The target was an orphan protein from Pseudoalteromonas, and the sequence used may represent one domain of it. Its binding site was largely helical, with a hydrophobic surface bordered by polar and acidic side chains. The binder was a nanobody (VHH) of 121 residues.

Target sequence: MTDIATQLANAPKHVQLAIDLIMLLEQHELAPNDVIAALDIVKADFIAKEKSAAVRNKNHITGSQSCSVES

Starting nanobody: QVQLQESGGGLVQAGGSLRLSCAASGRTSGIRVMGWFRQAPGTEREFVAAIFVAAGAAYYADSVKGRFTISIDKAKNTVYLQMNSLKPEDTAVYYCAALVLLPNKQFEMYWGQGTQVTVSS

Predicted structure:
Amino acid sequence: MTDIATQLANAPKHVQLAIDLIMLLEQHELAPNDVIAALDIVKADFIAKEKSAAVRNKNHITGSQSCSVES
Amino acid sequence: QVQLQESGGGLVQAGGSLRLSCAASGRTSGIRVMGWFRQAPGTEREFVAAIFVAAGAAYYADSVKGRFTISIDKAKNTVYLQMNSLKPEDTAVYYCAALVLLPNKQFEMYWGQGTQVTVSS
């Protein structure tokens, strides 16, 4: 099925994600500058999410706080 | 189609170095990522290193980080793997791979024949 994903399963997660993104973006004939602008927005959003997750981890020391599902 | 030809494998003592080469030929204009994988007997093929062709950015498996360096000569469509501080656990067949954007806008992964690296203790 997704032979590429299977071959990369033990690569670092950010490498796997970068390859998936490149494959998605290249299939749509997008201008590089539009892609860069969009990715800047995505990065800023995830930086904010990372900060929120760090705060929850520090305040959520006890109990079963972790999501049991990983992607 | 893309053809990949590896070279540079061999026998080396622990602590030694080897440099692998992989020359790409054929329809090379679609190559977006090149990399190295390895497979020891009785194990699954594992990721070693990749280089993103446009940016030249390189990424590594944790087990080789700091010891191996991937690089590319875009003019020759050739990728290299400099392997330093080799350990017996690095013993494997090393495969070159290329992720290629096809004319139909689908991606396909192409593989070389493999080159044996043996690190003796």

All structures and outcomes were computed rather than measured, so every judgment about binding is a prediction drawn from a modelled interface. Residues are numbered sequentially along each chain, not by an antibody scheme.

At the start, the binder's CDR2 residues Phe52 and Tyr59 covered the target helix between His14 and Ile22. Arg32 of CDR1 and much of CDR3 gathered around the target's Met23, Glu26 and Glu29, while framework residues Phe37, Phe47 and Trp111 met its stretch from Gln7 to Pro12. Each step applied edits chosen by a script to the working design, the highest-ranked nanobody up to that point.

The first step was L99Y, at a CDR3 leucine that lay against the target's Ile4 and Met23. The variant ranked lower than the starting design. Tyrosine kept both partners and also reached Ile19, so the contacts alone did not explain the decline. Its bulk or its hydroxyl may have been awkward among these nonpolar side chains.

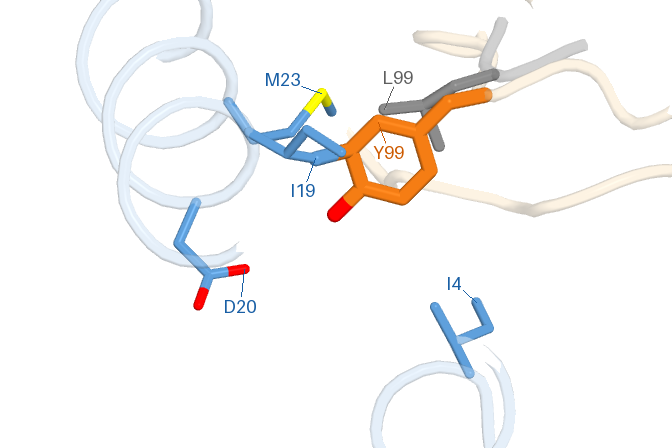
L99Y near the target's Ile4, Ile19, Asp20 and Met23, with the old side chain gray, the new one orange and target residues blue. Each close-up shows one of several predicted models, with close polar atoms joined by dashes; some don't hold up in repeat predictions, and the text doesn't count them.

The second step combined L99Y with F107W, changing both that leucine and a CDR3 phenylalanine that touched the target's Met23 and Glu26. This pair also ranked lower. Trp107 added a contact with Ile22, but Tyr99 traded Met23 for Ile19, and the binder's Arg32 no longer lay closely against Glu26. Two enlarged side chains may have crowded the region, although the tryptophan's own effect could not be separated.

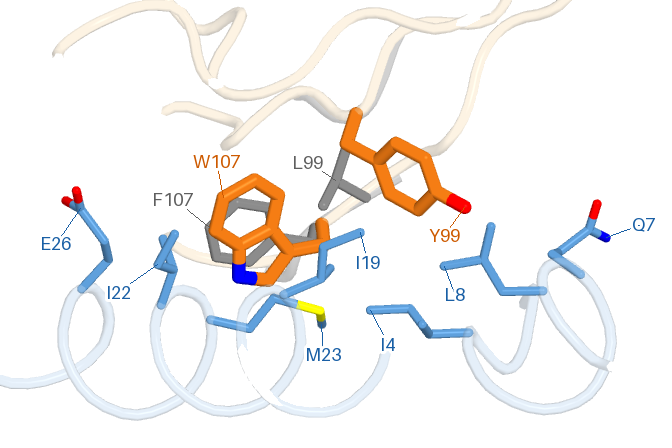
L99Y and F107W among target residues including Ile4, Ile19, Ile22, Met23 and Glu26.

Next, F107N exchanged the same ring over Met23 and Glu26 for a small amide. The design ranked far lower, and the nanobody could not be placed reliably on the target. There were thus no new contacts to interpret, but asparagine plausibly offered too little surface to cover the methionine.

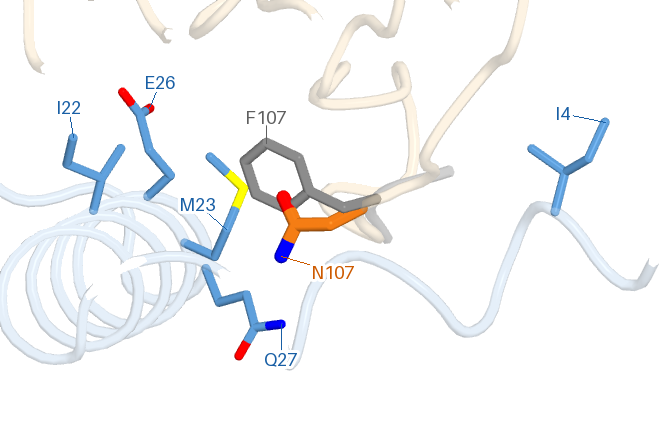
F107N with the target's Ile22, Met23, Glu26 and Gln27.

F107Y added a hydroxyl to the ring that met Met23 and Glu26. It ranked lower than the working design. Tyr107 held on to Met23 but lost Glu26, which suggested that the ring had to shift to accommodate its polar tip.

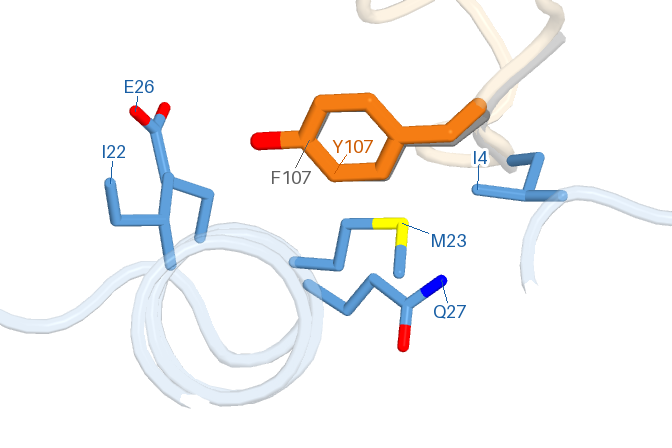
F107Y beside the target's Ile22, Met23, Glu26 and Gln27.

The fifth step made two CDR3 edits, K105S and F107Q. Lys105 had formed a salt bridge with the target's Glu29, close to where Phe107 met Met23 and Glu26. The result ranked far lower, with no dependable model of the complex. Removing a complementary charge and removing a ring could each have contributed.

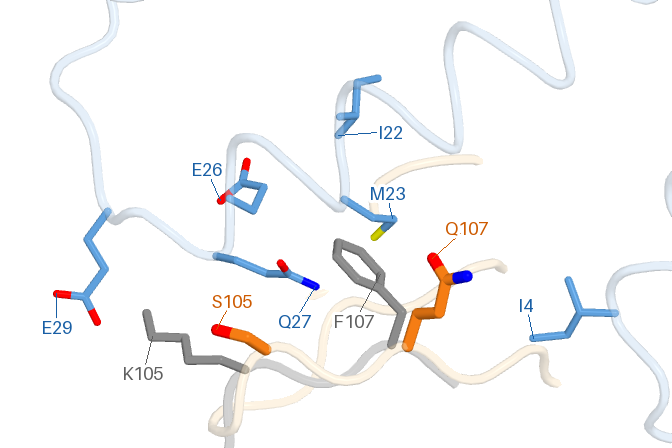
K105S and F107Q with target residues including Met23, Glu26 and Glu29.

F52V was then paired with F107Y. In CDR2, Phe52 had spread across the target's Val15, Ala18, Ile19 and Ile22, while Phe107 lay farther along the helix at Met23 and Glu26. The variant ranked far lower, and its position on the target was uncertain. Because F107Y alone had cost less, shortening residue 52 to valine probably added to the loss.

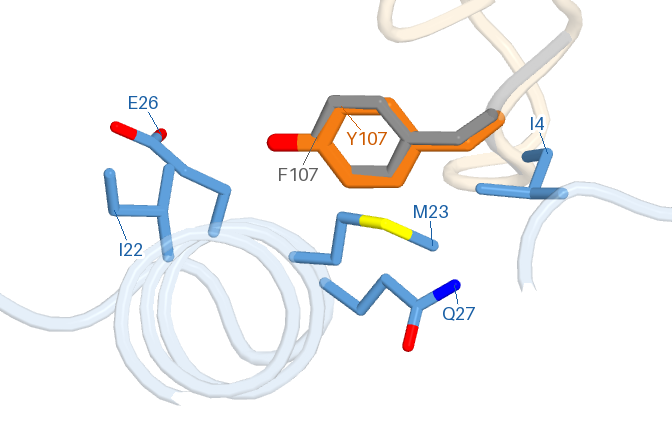
The F107Y edit of this pair, near the target's Ile22, Met23 and Glu26.

The seventh step, M109W, replaced a CDR3 methionine that touched the target's Ile4. This design ranked higher and became the working design. Trp109 retained Ile4 and extended to Ile19. In the framework, Phe37 gained contacts with the target's Ile4 and Gln7, and Arg45 also met Gln7. The broad, rigid indole probably bridged the isoleucines better than a slender methionine could, helping the framework settle against the target.

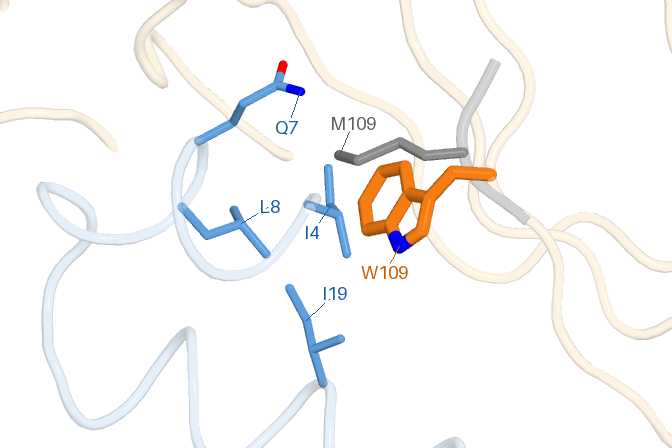
M109W with the target's Ile4, Gln7, Leu8 and Ile19.

With Trp109 carried forward, F52M put a flexible chain in place of the ring spanning the target's Val15, Ala18, Ile19 and Ile22. It ranked far lower. Met52 kept only Ile19, and the losses spread: the binder's Phe37 parted from Ile4, Phe107 from Ile22, and Trp109 from Ile19. Hydrophobicity alone was apparently insufficient, and the flat ring may have helped seat the whole nanobody.

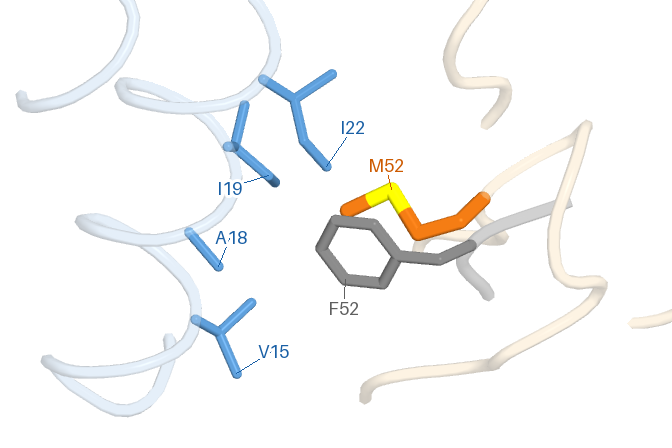
F52M against the target's Val15, Ala18, Ile19 and Ile22.

The ninth step applied F107Y to the new working design, in which Phe107 touched the target's Ile22 and Gln27 as well as Met23 and Glu26. This time the edit ranked far lower and gave no trustworthy binding arrangement. A more closely surrounded ring may have left less room for a hydroxyl, which would explain why the same edit cost more in this setting.

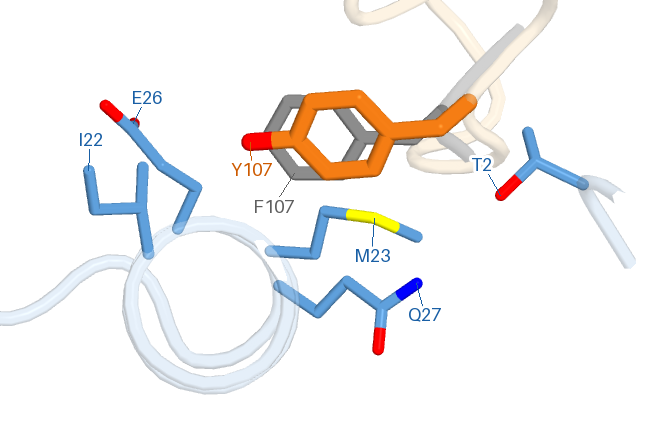
F107Y with the target's Thr2, Ile22, Met23, Glu26 and Gln27.

K105G and F107Y came next, altering both the lysine paired with the target's Glu29 and the ring beside Met23 and Glu26. The combination likewise ranked far lower, and the complex could not be modelled with confidence. Glycine removes the charge and can loosen a loop, but F107Y alone had already caused a large drop, so little could be concluded about Lys105.

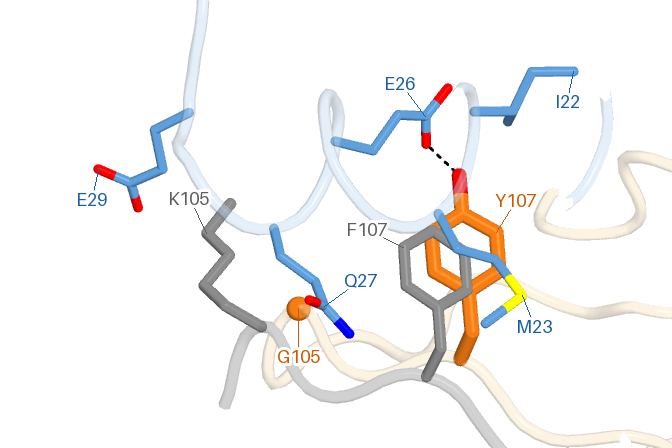
K105G and F107Y near the target's Met23, Glu26, Gln27 and Glu29.

The eleventh step joined R32Y in CDR1 to Y59L in CDR2. Arg32 had made a salt bridge with the target's Glu26, and Tyr59 had rested on Val15. The variant ranked far lower than the working design, and no reliable placement emerged. Loss of the positive charge facing Glu26 was a plausible cause, though the smaller side chain at 59 may have shared in it.

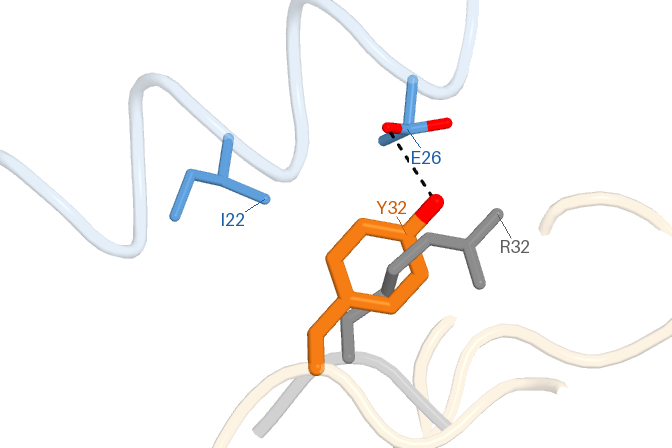
The R32Y edit of this pair, with the target's Ile22 and Glu26.

R32K and F107I together changed the arginine paired with Glu26 and the ring that touched Ile22, Met23, Glu26 and Gln27 on the target. The design ranked far lower. Lys32 preserved the salt bridge and reached Met23, whereas Ile107 kept only Met23 and Gln27. The binder's Leu101 and Trp109 gained contacts, but Phe37, Arg45 and Phe52 lost some. Conserving charge and hydrophobicity seemed not to be enough when the shapes changed, although neither edit was tested alone.

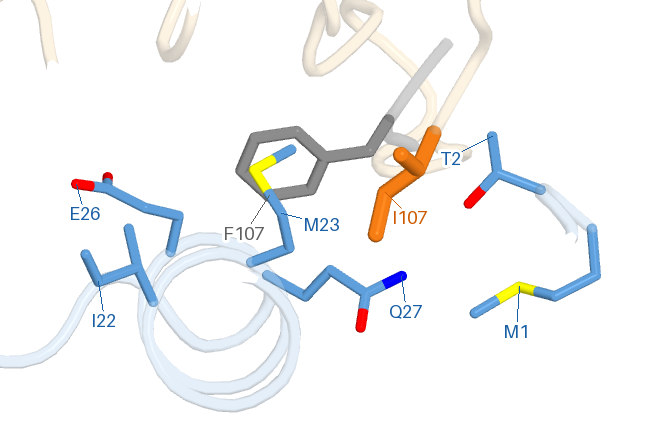
The F107I edit of this pair, near the target's Ile22, Met23, Glu26 and Gln27.

The thirteenth step made L101R and F107H in CDR3. Leu101 had only grazed the target's Glu26, while Phe107 lay against Ile22, Met23, Glu26 and Gln27. The pair ranked higher, and both edits joined Trp109 in the working design. Arg101 lay along Glu26 and hydrogen-bonded to its backbone. His107 gave up Ile22 and Gln27 but stayed against Met23 and Glu26, forming a hydrogen bond with the latter, and the binder's Lys105 picked up Gln27. Hydrogen-bond donors probably suited this acidic end of the helix, with histidine supplying one within a compact ring. The gain could be assigned only to the two edits together.

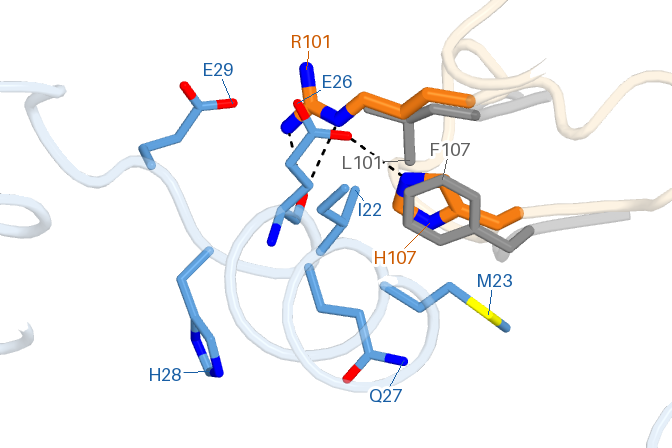
L101R and F107H with target residues including Met23, Glu26, Gln27 and Glu29.

R32Y was then made alone, replacing the arginine that still formed a salt bridge with the target's Glu26. It ranked far lower. Tyr32 touched Ile22 instead, and the interface rearranged: the binder's Phe47 lost its backbone hydrogen bond to Asn10, Arg45 left Gln7, and Phe52 left Ala18. New contacts by Phe47 and Leu99 did not compensate. The salt bridge appeared to matter even with Arg101 and His107 available to Glu26.

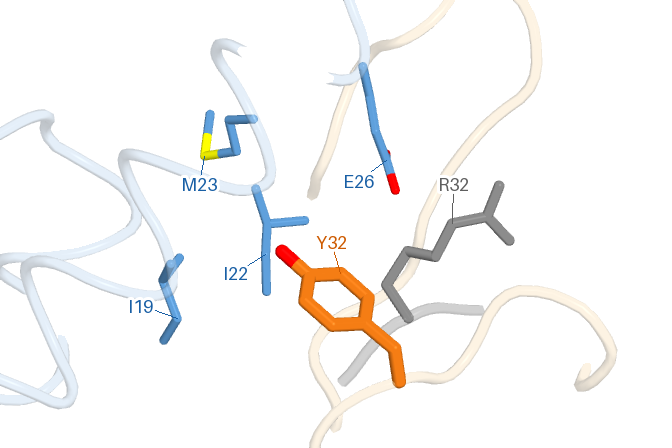
R32Y beside the target's Ile19, Ile22, Met23 and Glu26.

F52I placed a branched aliphatic side chain where the ring had covered the target's Val15, Ala18, Ile19 and Ile22. The variant ranked far lower. Ile52 made only glancing contact with Ile19 and Ile22, and the nanobody shifted on the target. Isoleucine carries its bulk near the backbone and probably lacked the reach to span this patch.

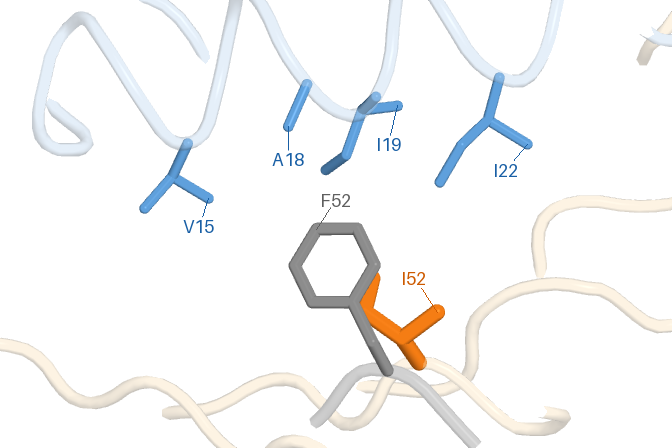
F52I facing the target's Val15, Ala18, Ile19 and Ile22.

The sixteenth step, F52V, replaced the same ring over the same hydrophobic patch, now with no accompanying edit. It too ranked far lower. Val52 merely brushed the target's Ile22, and the binder's Trp111 lost contact with Ile4. As with methionine and isoleucine, the likely shortcoming was too little surface to cover successive turns of the helix.

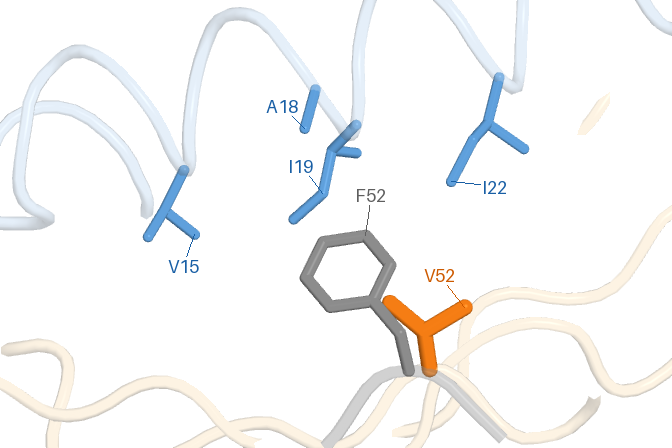
F52V with the target's Val15, Ala18, Ile19 and Ile22.

The best design overall was the one from the thirteenth step, carrying L101R, F107H and M109W. It ranked far higher than the starting nanobody, and its interface was predicted with moderate confidence.

Final nanobody: QVQLQESGGGLVQAGGSLRLSCAASGRTSGIRVMGWFRQAPGTEREFVAAIFVAAGAAYYADSVKGRFTISIDKAKNTVYLQMNSLKPEDTAVYYCAALVRLPNKQHEWYWGQGTQVTVSS

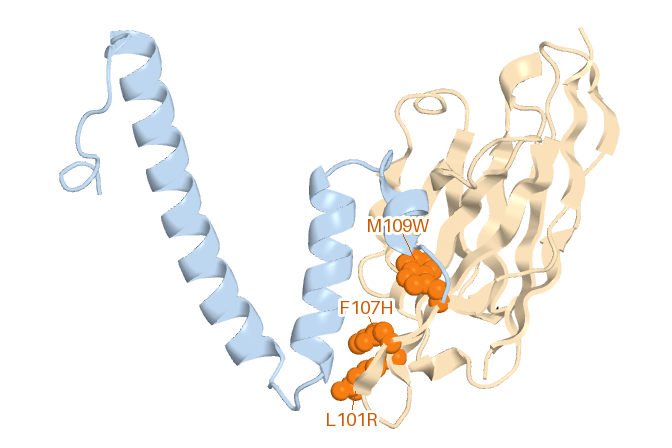
The whole final complex, with the target pale blue, the binder pale orange and the side chains that differ from the start shown as orange spheres.

For this target, the predictions favored broad aromatic side chains over the hydrophobic surface: Phe52 across the target's Val15, Ala18, Ile19 and Ile22, and Trp109 across Ile4 and Ile19. Beside Met23, leucine was preferred to tyrosine at binder position 99. Framework residues Phe37, Arg45, Phe47 and Trp111 supported the modelled interface between the target's Ile4 and Ala11, though they were never varied.

At the acidic end of the site, the predictions favored positive charges and hydrogen-bond donors. Arg32 formed a salt bridge with the target's Glu26, and Arg101 and His107, favored as a pair, added hydrogen bonds to the same residue. Lys105 paired with Glu29, although its contribution was never isolated. Position 107 seemed to need a compact ring against Met23, either phenylalanine or, alongside Arg101, histidine. The changes to avoid were a nonaromatic side chain at 52, tyrosine at 32, 99 or 107, and a small amide in place of the ring at 107.